A tryptophan stands out on the surface considered here, part of a toxin from Alphaproteobacteria (the sequence may cover just one domain). The site combines helix and strand residues, and the binder is a nanobody. All structures and binding effects below are computed rather than measured, and they may be mistaken.

Target sequence: MTKLLRFTPAARADLAGIWNYTARHWDTQQADRYLEEVHGVCLALATGEMVSRPVDLRPGTRKARSGSHMVYVREGADTLDVIRILHQRQDVERHL

Starting nanobody: QLQLVESGGGLVQAGGSMRLSCAASGSVSKDEMGWHRQAPGKQRELVAAILSHILFYDDSVKGRFTISRDNTKNTVYLQMNSLKVEDTAVYYCAREDYPDRGTKTYWGQGTQVTVSS

Predicted structure:
Amino acid sequence: MTKLLRFTPAARADLAGIWNYTARHWDTQQADRYLEEVHGVCLALATGEMVSRPVDLRPGTRKARSGSHMVYVREGADTLDVIRILHQRQDVERHL
Amino acid sequence: QLQLVESGGGLVQAGGSMRLSCAASGSVSKDEMGWHRQAPGKQRELVAAILSHILFYDDSVKGRFTISRDNTKNTVYLQMNSLKVEDTAVYYCAREDYPDRGTKTYWGQGTQVTVSS
């Protein structure tokens, strides 16, 4: 059963930022492709084709990777709420 | 300098259809474009938005309304089907800019949609 996919205002702003950054540094076609890939991960979580992982010290929040970004969600019985979409450089920097 | 002009509103019977248009004086391709509505005595609420190829809808209109845009005409559309009396509101076209420090929203003048039973 596919859950209803929803985006918080912050998550929509995150997507807009990713699109603009990618378009500025490469081109709009690559920005569209990258956003389609991120959106595809969100859909895969909603259908159950992809399984999210828990976020340490954040009960109820789960995550899944899409390219250079991490998608943070709250999963309900009938809804998937995308909370944030953040660059994962922070995790690499903490381990290196 | 950005101008947003809505058109297409009016009176329609419940169960009917209506298409709203929003003509922009500049490009609509790089930003989130959307439709909001405000019913009497209510707060303005998001109805639908489009960013790149991604469409966002309020739960109450999903399956009945479709947002689209024509970047060559700098125009955003809202196709409204299976209209209900509770869809009665002033509908506003909006552009959302996400600068480094906050959000800036540009609004049109609004167009009245009235759904009668």
């Amino acid at each position: 059963m596919t859950k209803l996919l929803r985006f918080t205002p912050a998550a929509r702003a995150d997507l807009a930022g990713i699109w603009n950054y990618t378009a500025r540094h490469w081109d709009t076609q690559q920005a569209d492709r990258y956003l389609e890939e991120v959106h595809g991960v969100c859909l895969a979580l909603a259908t159950g084709e992809m399984v999210s992982r828990p976020v340490d010290l954040r009960p109820g929040t789960r995550k899944a990777r899409s390219g250079s970004h991490m998608v943070y969600v709250r999963e309900g019985a009938d809804t998937l709420d995308v909370i944030r979409i953040l660059h994962q450089r922070q995790d690499v920097e903490r381990h290196l | 300098q950005l101008q947003l002009v809505e058109s297409g509103g009016g009176l329609v019977q419940a169960g009917g259809s209506m298409r709203l248009s929003c003509a922009a004086s500049g490009s609509v391709s790089k930003d989130e474009m959307g439709w909001h509505r405000q019913a009497p005595g209510k707060q303005r609420e998001l109805v639908a938005a489009i960013l790149s190829h991604i469409l966002f809808y309020d739960d109450s209109v999903k399956g009945r309304f479709t947002i689209s845009r024509d970047n060559t005409k700098n125009t955003v559309y809202l196709q409204m089907n299976s209209l209900k009396v509770e869809d009665t509101a002033v509908y506003y076209c909006a552009r959302e800019d996400y600068p480094d420090r906050g959000t800036k929203t540009y609004w049109g003048q609004g167009t009245q949609v009235t759904v009668s039973s």

Residues are numbered sequentially along each chain, not by an antibody scheme. The target's tryptophan, Trp19, meets Lys30 of the binder's CDR1 loop, while binder Glu32 forms a salt bridge with target Arg12. CDR2 lies against the helices and reaches target Phe7 on a strand, beside the framework's contacts with target Leu4 and Arg6. CDR3 touches target Ala13 and Ala16. Each step makes one swap in the working design, the best variant up to that point.

## Step 1: L51E

The predicted verdict on L51E is much worse binding. Leu51 in CDR2 rests against target Leu15, Ala16 and Leu35, whereas the glutamate variant cannot be placed reliably. Burying a charge among these nonpolar side chains is probably too costly. Leu51 stays.

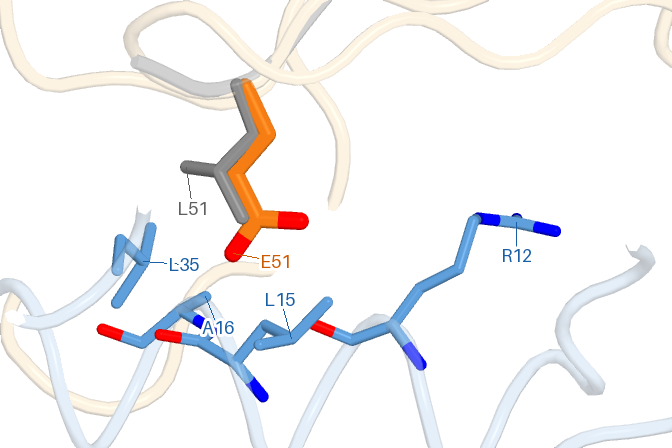
L51E laid onto the earlier pose, with the old side chain gray, the new one orange, and target Arg12, Leu15, Ala16 and Leu35 blue. These views use one predicted model apiece and draw its polar contacts as dashes; the text goes by what most predictions agree on, which may be fewer bonds.

## Step 2: F56Y

What F56Y produces, in the model, is far weaker binding. Phe56 in CDR2 nestles against target Phe7, Arg12 and Leu15, and with tyrosine no dependable complex emerges. The only addition is a hydroxyl, which may lack room or a hydrogen-bond partner. The swap is dropped.

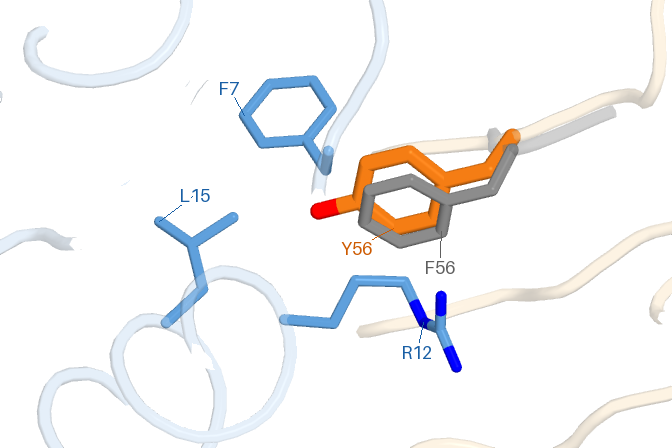
F56Y beside target Phe7, Arg12 and Leu15.

## Step 3: L51F

L51F is predicted to weaken binding greatly. Leucine's fit against target Leu15, Ala16 and Leu35 gives way to an uncertain pose. Phenylalanine is also hydrophobic, so its larger, flatter shape is the likely problem, and leucine is kept.

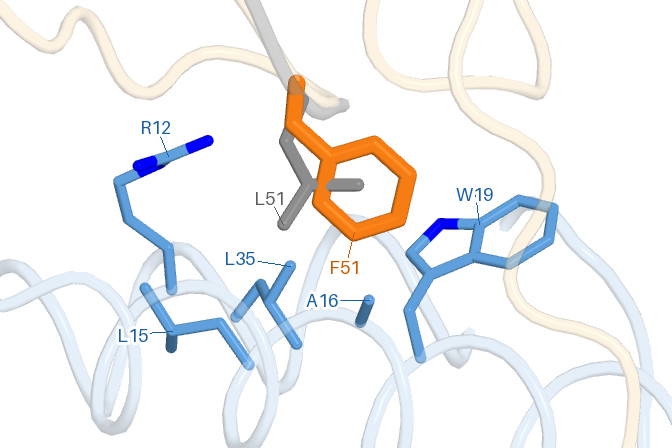
L51F among target Leu15, Ala16, Trp19 and Leu35.

## Step 4: L51N

Adding L51N to the binder should make binding much weaker. Again the model finds no convincing arrangement. Asparagine is near leucine in size, but its amide would presumably give up water without gaining partners on the nonpolar patch. The starting sequence remains the working design.

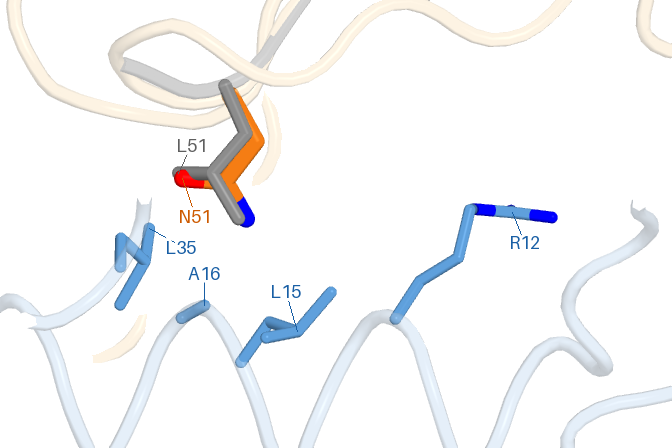
L51N laid onto the earlier pose, with target Leu15, Ala16 and Leu35.

## Step 5: H53R

With H53R, the binder is expected to hold the target far more strongly. His53 in CDR2 simply leans on target Asp32. Arginine keeps that contact and forms salt bridges to both Asp32 and Glu36, one helical turn apart. It is longer than histidine and dependably positive, which plausibly suits this acidic pair. H53R enters the working design.

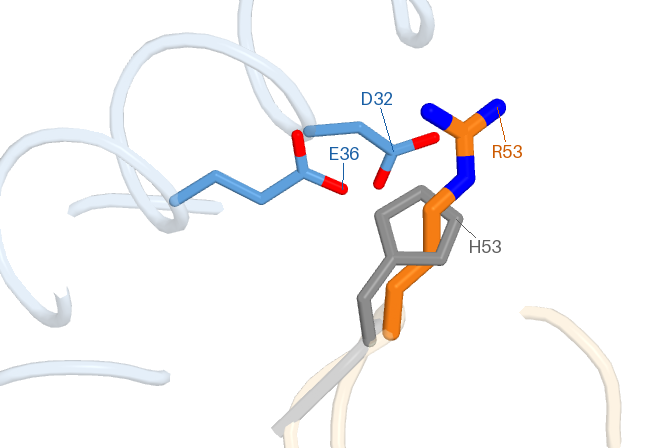
H53R with target Asp32 and Glu36.

## Step 6: S29Y

For the S29Y variant, the modelled interface binds better. Ser29 in CDR1 has no lasting contact, but tyrosine lies against target Trp19 and Asp32 and hydrogen-bonds to the latter. A ring with a polar tip appears to serve both an aromatic and an acidic neighbour. The working design now carries S29Y/H53R.

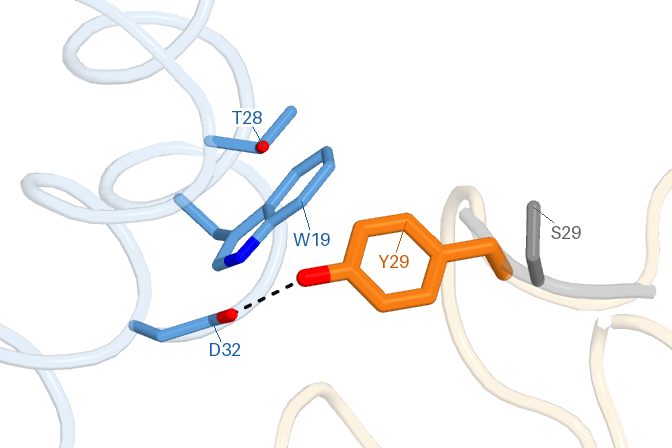
S29Y near target Trp19, Thr28 and Asp32.

## Step 7: F56Q

The computed verdict on F56Q is a large loss of binding. Glutamine still touches target Phe7 and Arg12, and adds a hydrogen bond to the Phe7 backbone, but loses Leu15. The new bond apparently cannot repay the loss of the nonpolar ring, so Phe56 stays.

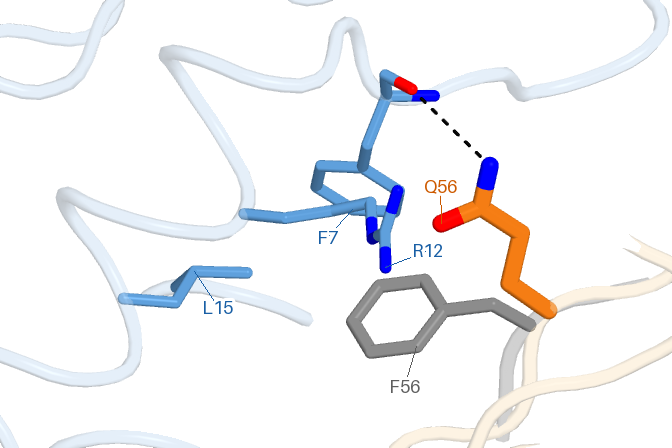
F56Q with target Phe7, Arg12 and Leu15.

## Step 8: F56H

F56H yields weaker predicted binding. Histidine retains target Phe7 and Arg12 but also lets go of Leu15, and it is set aside. Tyrosine, glutamine and histidine are all more polar than phenylalanine, which suggests that this spot prefers a wholly nonpolar ring.

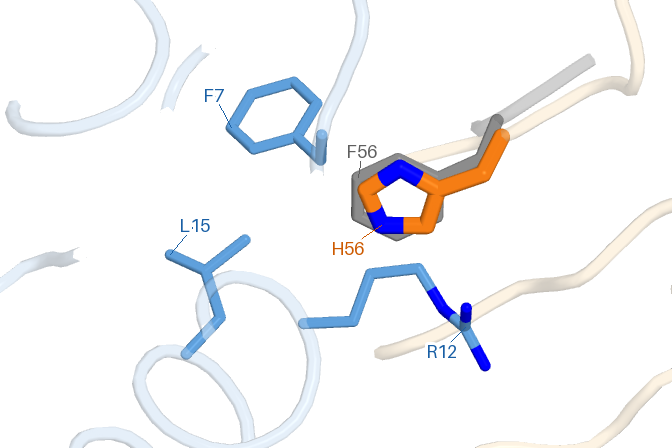
F56H against target Phe7, Arg12 and Leu15.

## Step 9: P99D

P99D leaves predicted binding about unchanged. Neither proline nor aspartate at this CDR3 position makes a persistent contact with the target, which may be why so different a side chain is tolerated. The working design keeps Pro99.

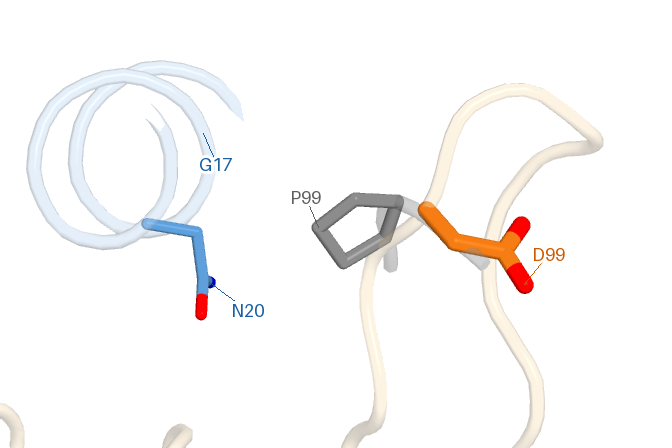
P99D with target Gly17 and Asn20.

## Step 10: R53M

Introducing R53M should make binding weaker. Methionine touches target Leu35 and Glu36, and binder Ile54 picks up target Leu15, but the salt bridges to Asp32 and Glu36 disappear. The extra nonpolar contact seems a poor exchange for paired charges. Arg53 is retained.

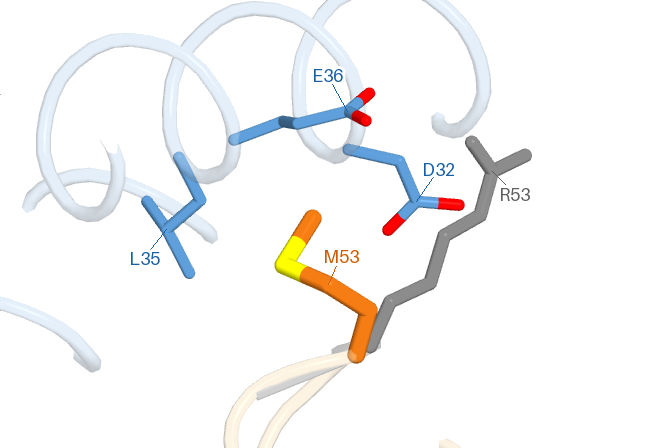
R53M beside target Asp32, Leu35 and Glu36.

## Step 11: K30I

Edited by K30I, the nanobody is expected to bind less strongly. In the working design, Lys30 only grazes target Trp19 and Asn20. Isoleucine settles against both, and binder Tyr98 gains a backbone hydrogen bond with Asn20. However, binder Tyr29 loses its contact with target Trp19 and its hydrogen bond to Asp32, while binder Leu51 loses target Leu35. The local gain seems to cost more elsewhere, so Lys30 stays.

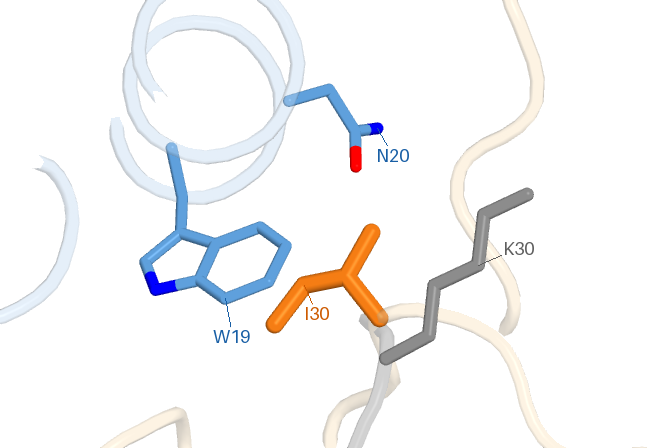
K30I with target Trp19 and Asn20.

## Step 12: L51W

For the L51W variant, the computed interface binds far worse. No trustworthy pose replaces leucine's contacts with target Leu15, Ala16 and Leu35. Tryptophan probably overfills the space. Leucine, which is kept, has now outranked charged, polar and bulkier alternatives, implying that both shape and hydrophobicity matter.

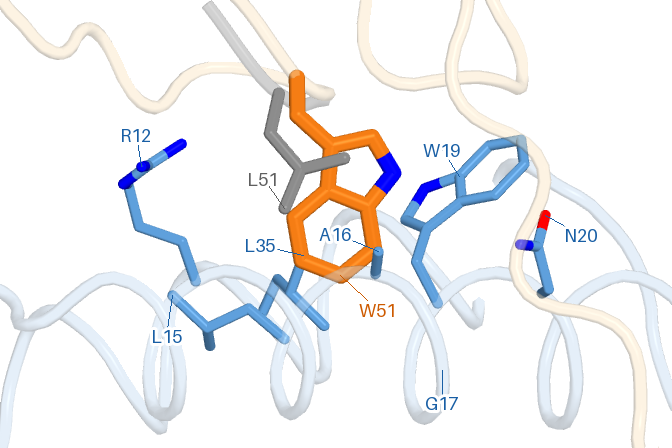
L51W amid target Leu15, Ala16, Trp19 and Leu35.

## Step 13: R53G

The prediction for R53G is worsened binding. Glycine has no side chain to offer target Asp32 and Glu36, and both salt bridges go. As with methionine, binder Ile54 gains target Leu15 without making up the difference, again pointing to the value of the charge. Arginine remains.

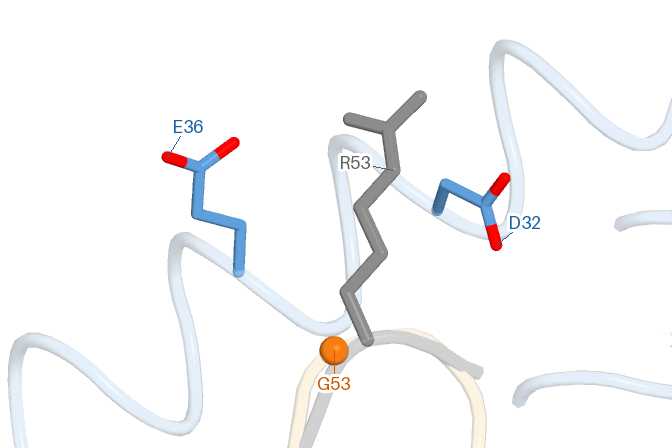
R53G opposite target Asp32 and Glu36.

## Step 14: D31T

What D31T produces is essentially unaltered binding in the model. Asp31 in CDR1 hydrogen-bonds to target Asn20, while threonine has no regular partner on the target. That bond therefore seems to contribute little overall. The swap is not carried forward.

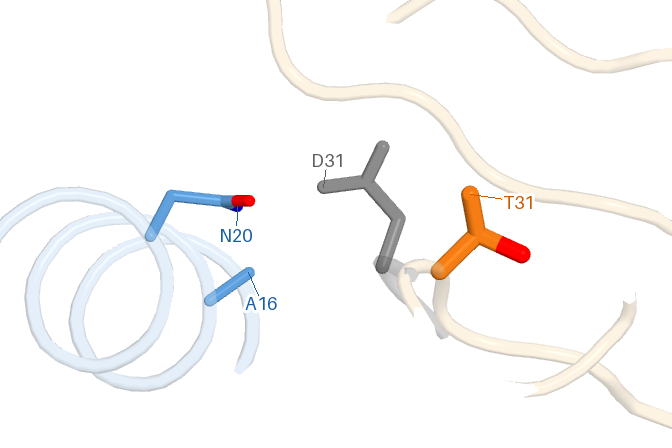
D31T near target Ala16 and Asn20.

## Step 15: D31I

D31I weakens modelled binding. Isoleucine gives up the hydrogen bond to target Asn20 and makes no stable contact in its place. Threonine loses the same bond without penalty, so the contacts do not explain the decline. Isoleucine is rejected.

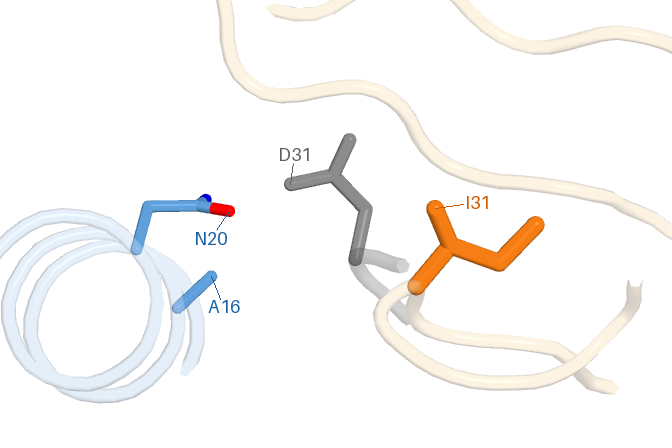
D31I with target Ala16 and Asn20.

## Step 16: D31Y

Adding D31Y should make binding tighter. Tyrosine also loses the bond to target Asn20 and has no sustained target contact. An indirect effect on the CDR1 loop is conceivable, but the contacts leave the gain unexplained. The working design becomes S29Y/D31Y/H53R.

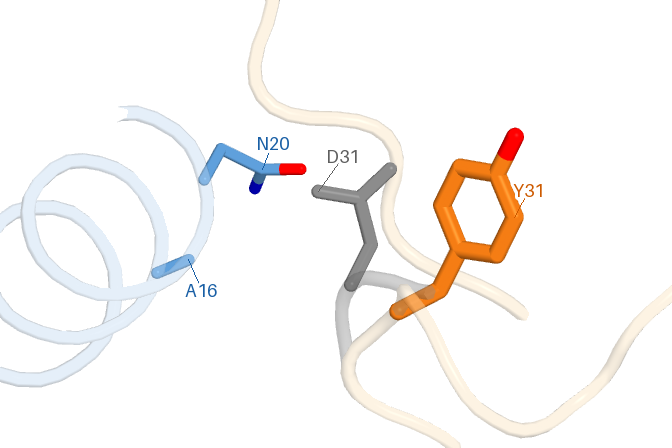
D31Y alongside target Ala16 and Asn20.

## Step 17: Y98I

With Y98I, the nanobody is predicted to bind about as strongly as before. Tyr98 in CDR3 covers target Ala13 and Ala16, whereas isoleucine reaches only Ala13. The ring and its Ala16 contact thus appear dispensable, but with nothing gained, Tyr98 stays.

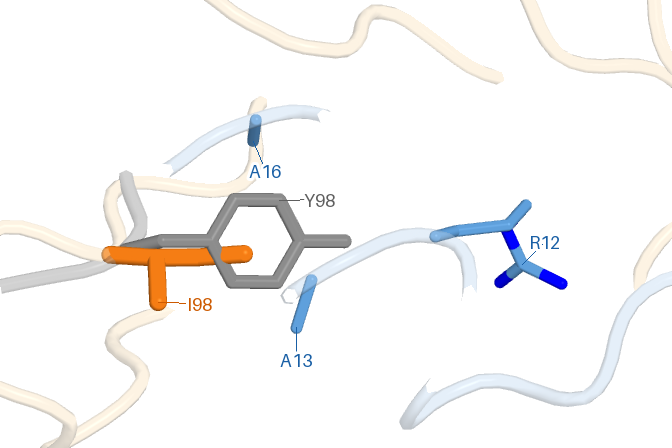
Y98I with target Arg12, Ala13 and Ala16.

## Step 18: S52V

For the S52V variant, the interface is computed to bind worse. Ser52 in CDR2 hydrogen-bonds to target Asp32. Valine trades that bond for contact with target Trp19 and Leu35, and binder Tyr29 loses a contact with target Thr28. A small hydroxyl seems a better neighbour for the acid than a branched hydrocarbon, and serine is kept.

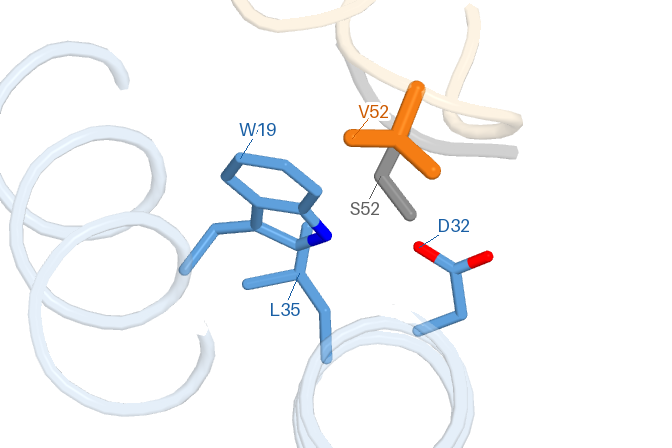
S52V among target Trp19, Asp32 and Leu35.

## The design and its target

The best design of the series is S29Y/D31Y/H53R. Its predicted binding is far better than that of the start, and its interface is modelled with confidence.

Final sequence: QLQLVESGGGLVQAGGSMRLSCAASGSVYKYEMGWHRQAPGKQRELVAAILSRILFYDDSVKGRFTISRDNTKNTVYLQMNSLKVEDTAVYYCAREDYPDRGTKTYWGQGTQVTVSS

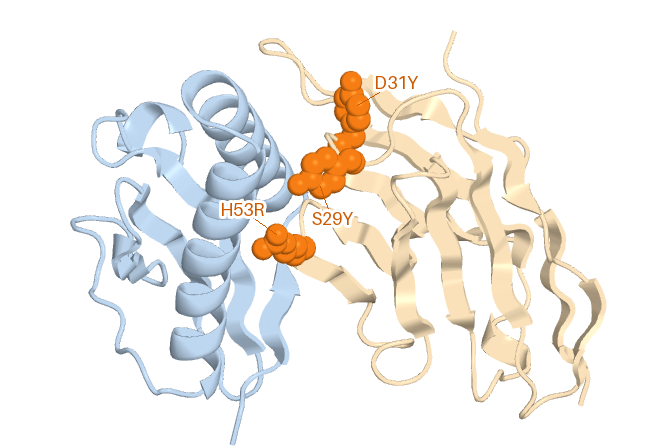
The whole final complex, with the target pale blue, the binder pale orange and the side chains changed by S29Y/D31Y/H53R as orange spheres.

The predictions favor a binder whose CDR2 matches two kinds of target surface. For the nonpolar one, they favor leucine at binder position 51, against target Leu15, Ala16 and Leu35, and phenylalanine at 56, against target Phe7, Arg12 and Leu15. For the acidic one, they favor a long, positive arginine at 53 to bridge target Asp32 and Glu36, with a small hydrogen-bonding serine at 52.

In CDR1, they favor tyrosine at 29 to reach target Trp19, Thr28 and Asp32, lysine over isoleucine at 30, and tyrosine at 31 for reasons that remain unclear. Binder positions 98 and 99 each tolerate the one swap tried. The salt bridges from binder Glu32 and Asp59 to target Arg12 and Arg6 persist, as do the contacts of binder Ile54 and Lys62, but their importance is untested.

The swaps to avoid, by these predictions, are polar or bulky aromatic residues at binder position 51, more polar ones at 56, removal of the charge at 53, and branched hydrophobic residues at 30, 31 or 52, even where they add contacts of their own.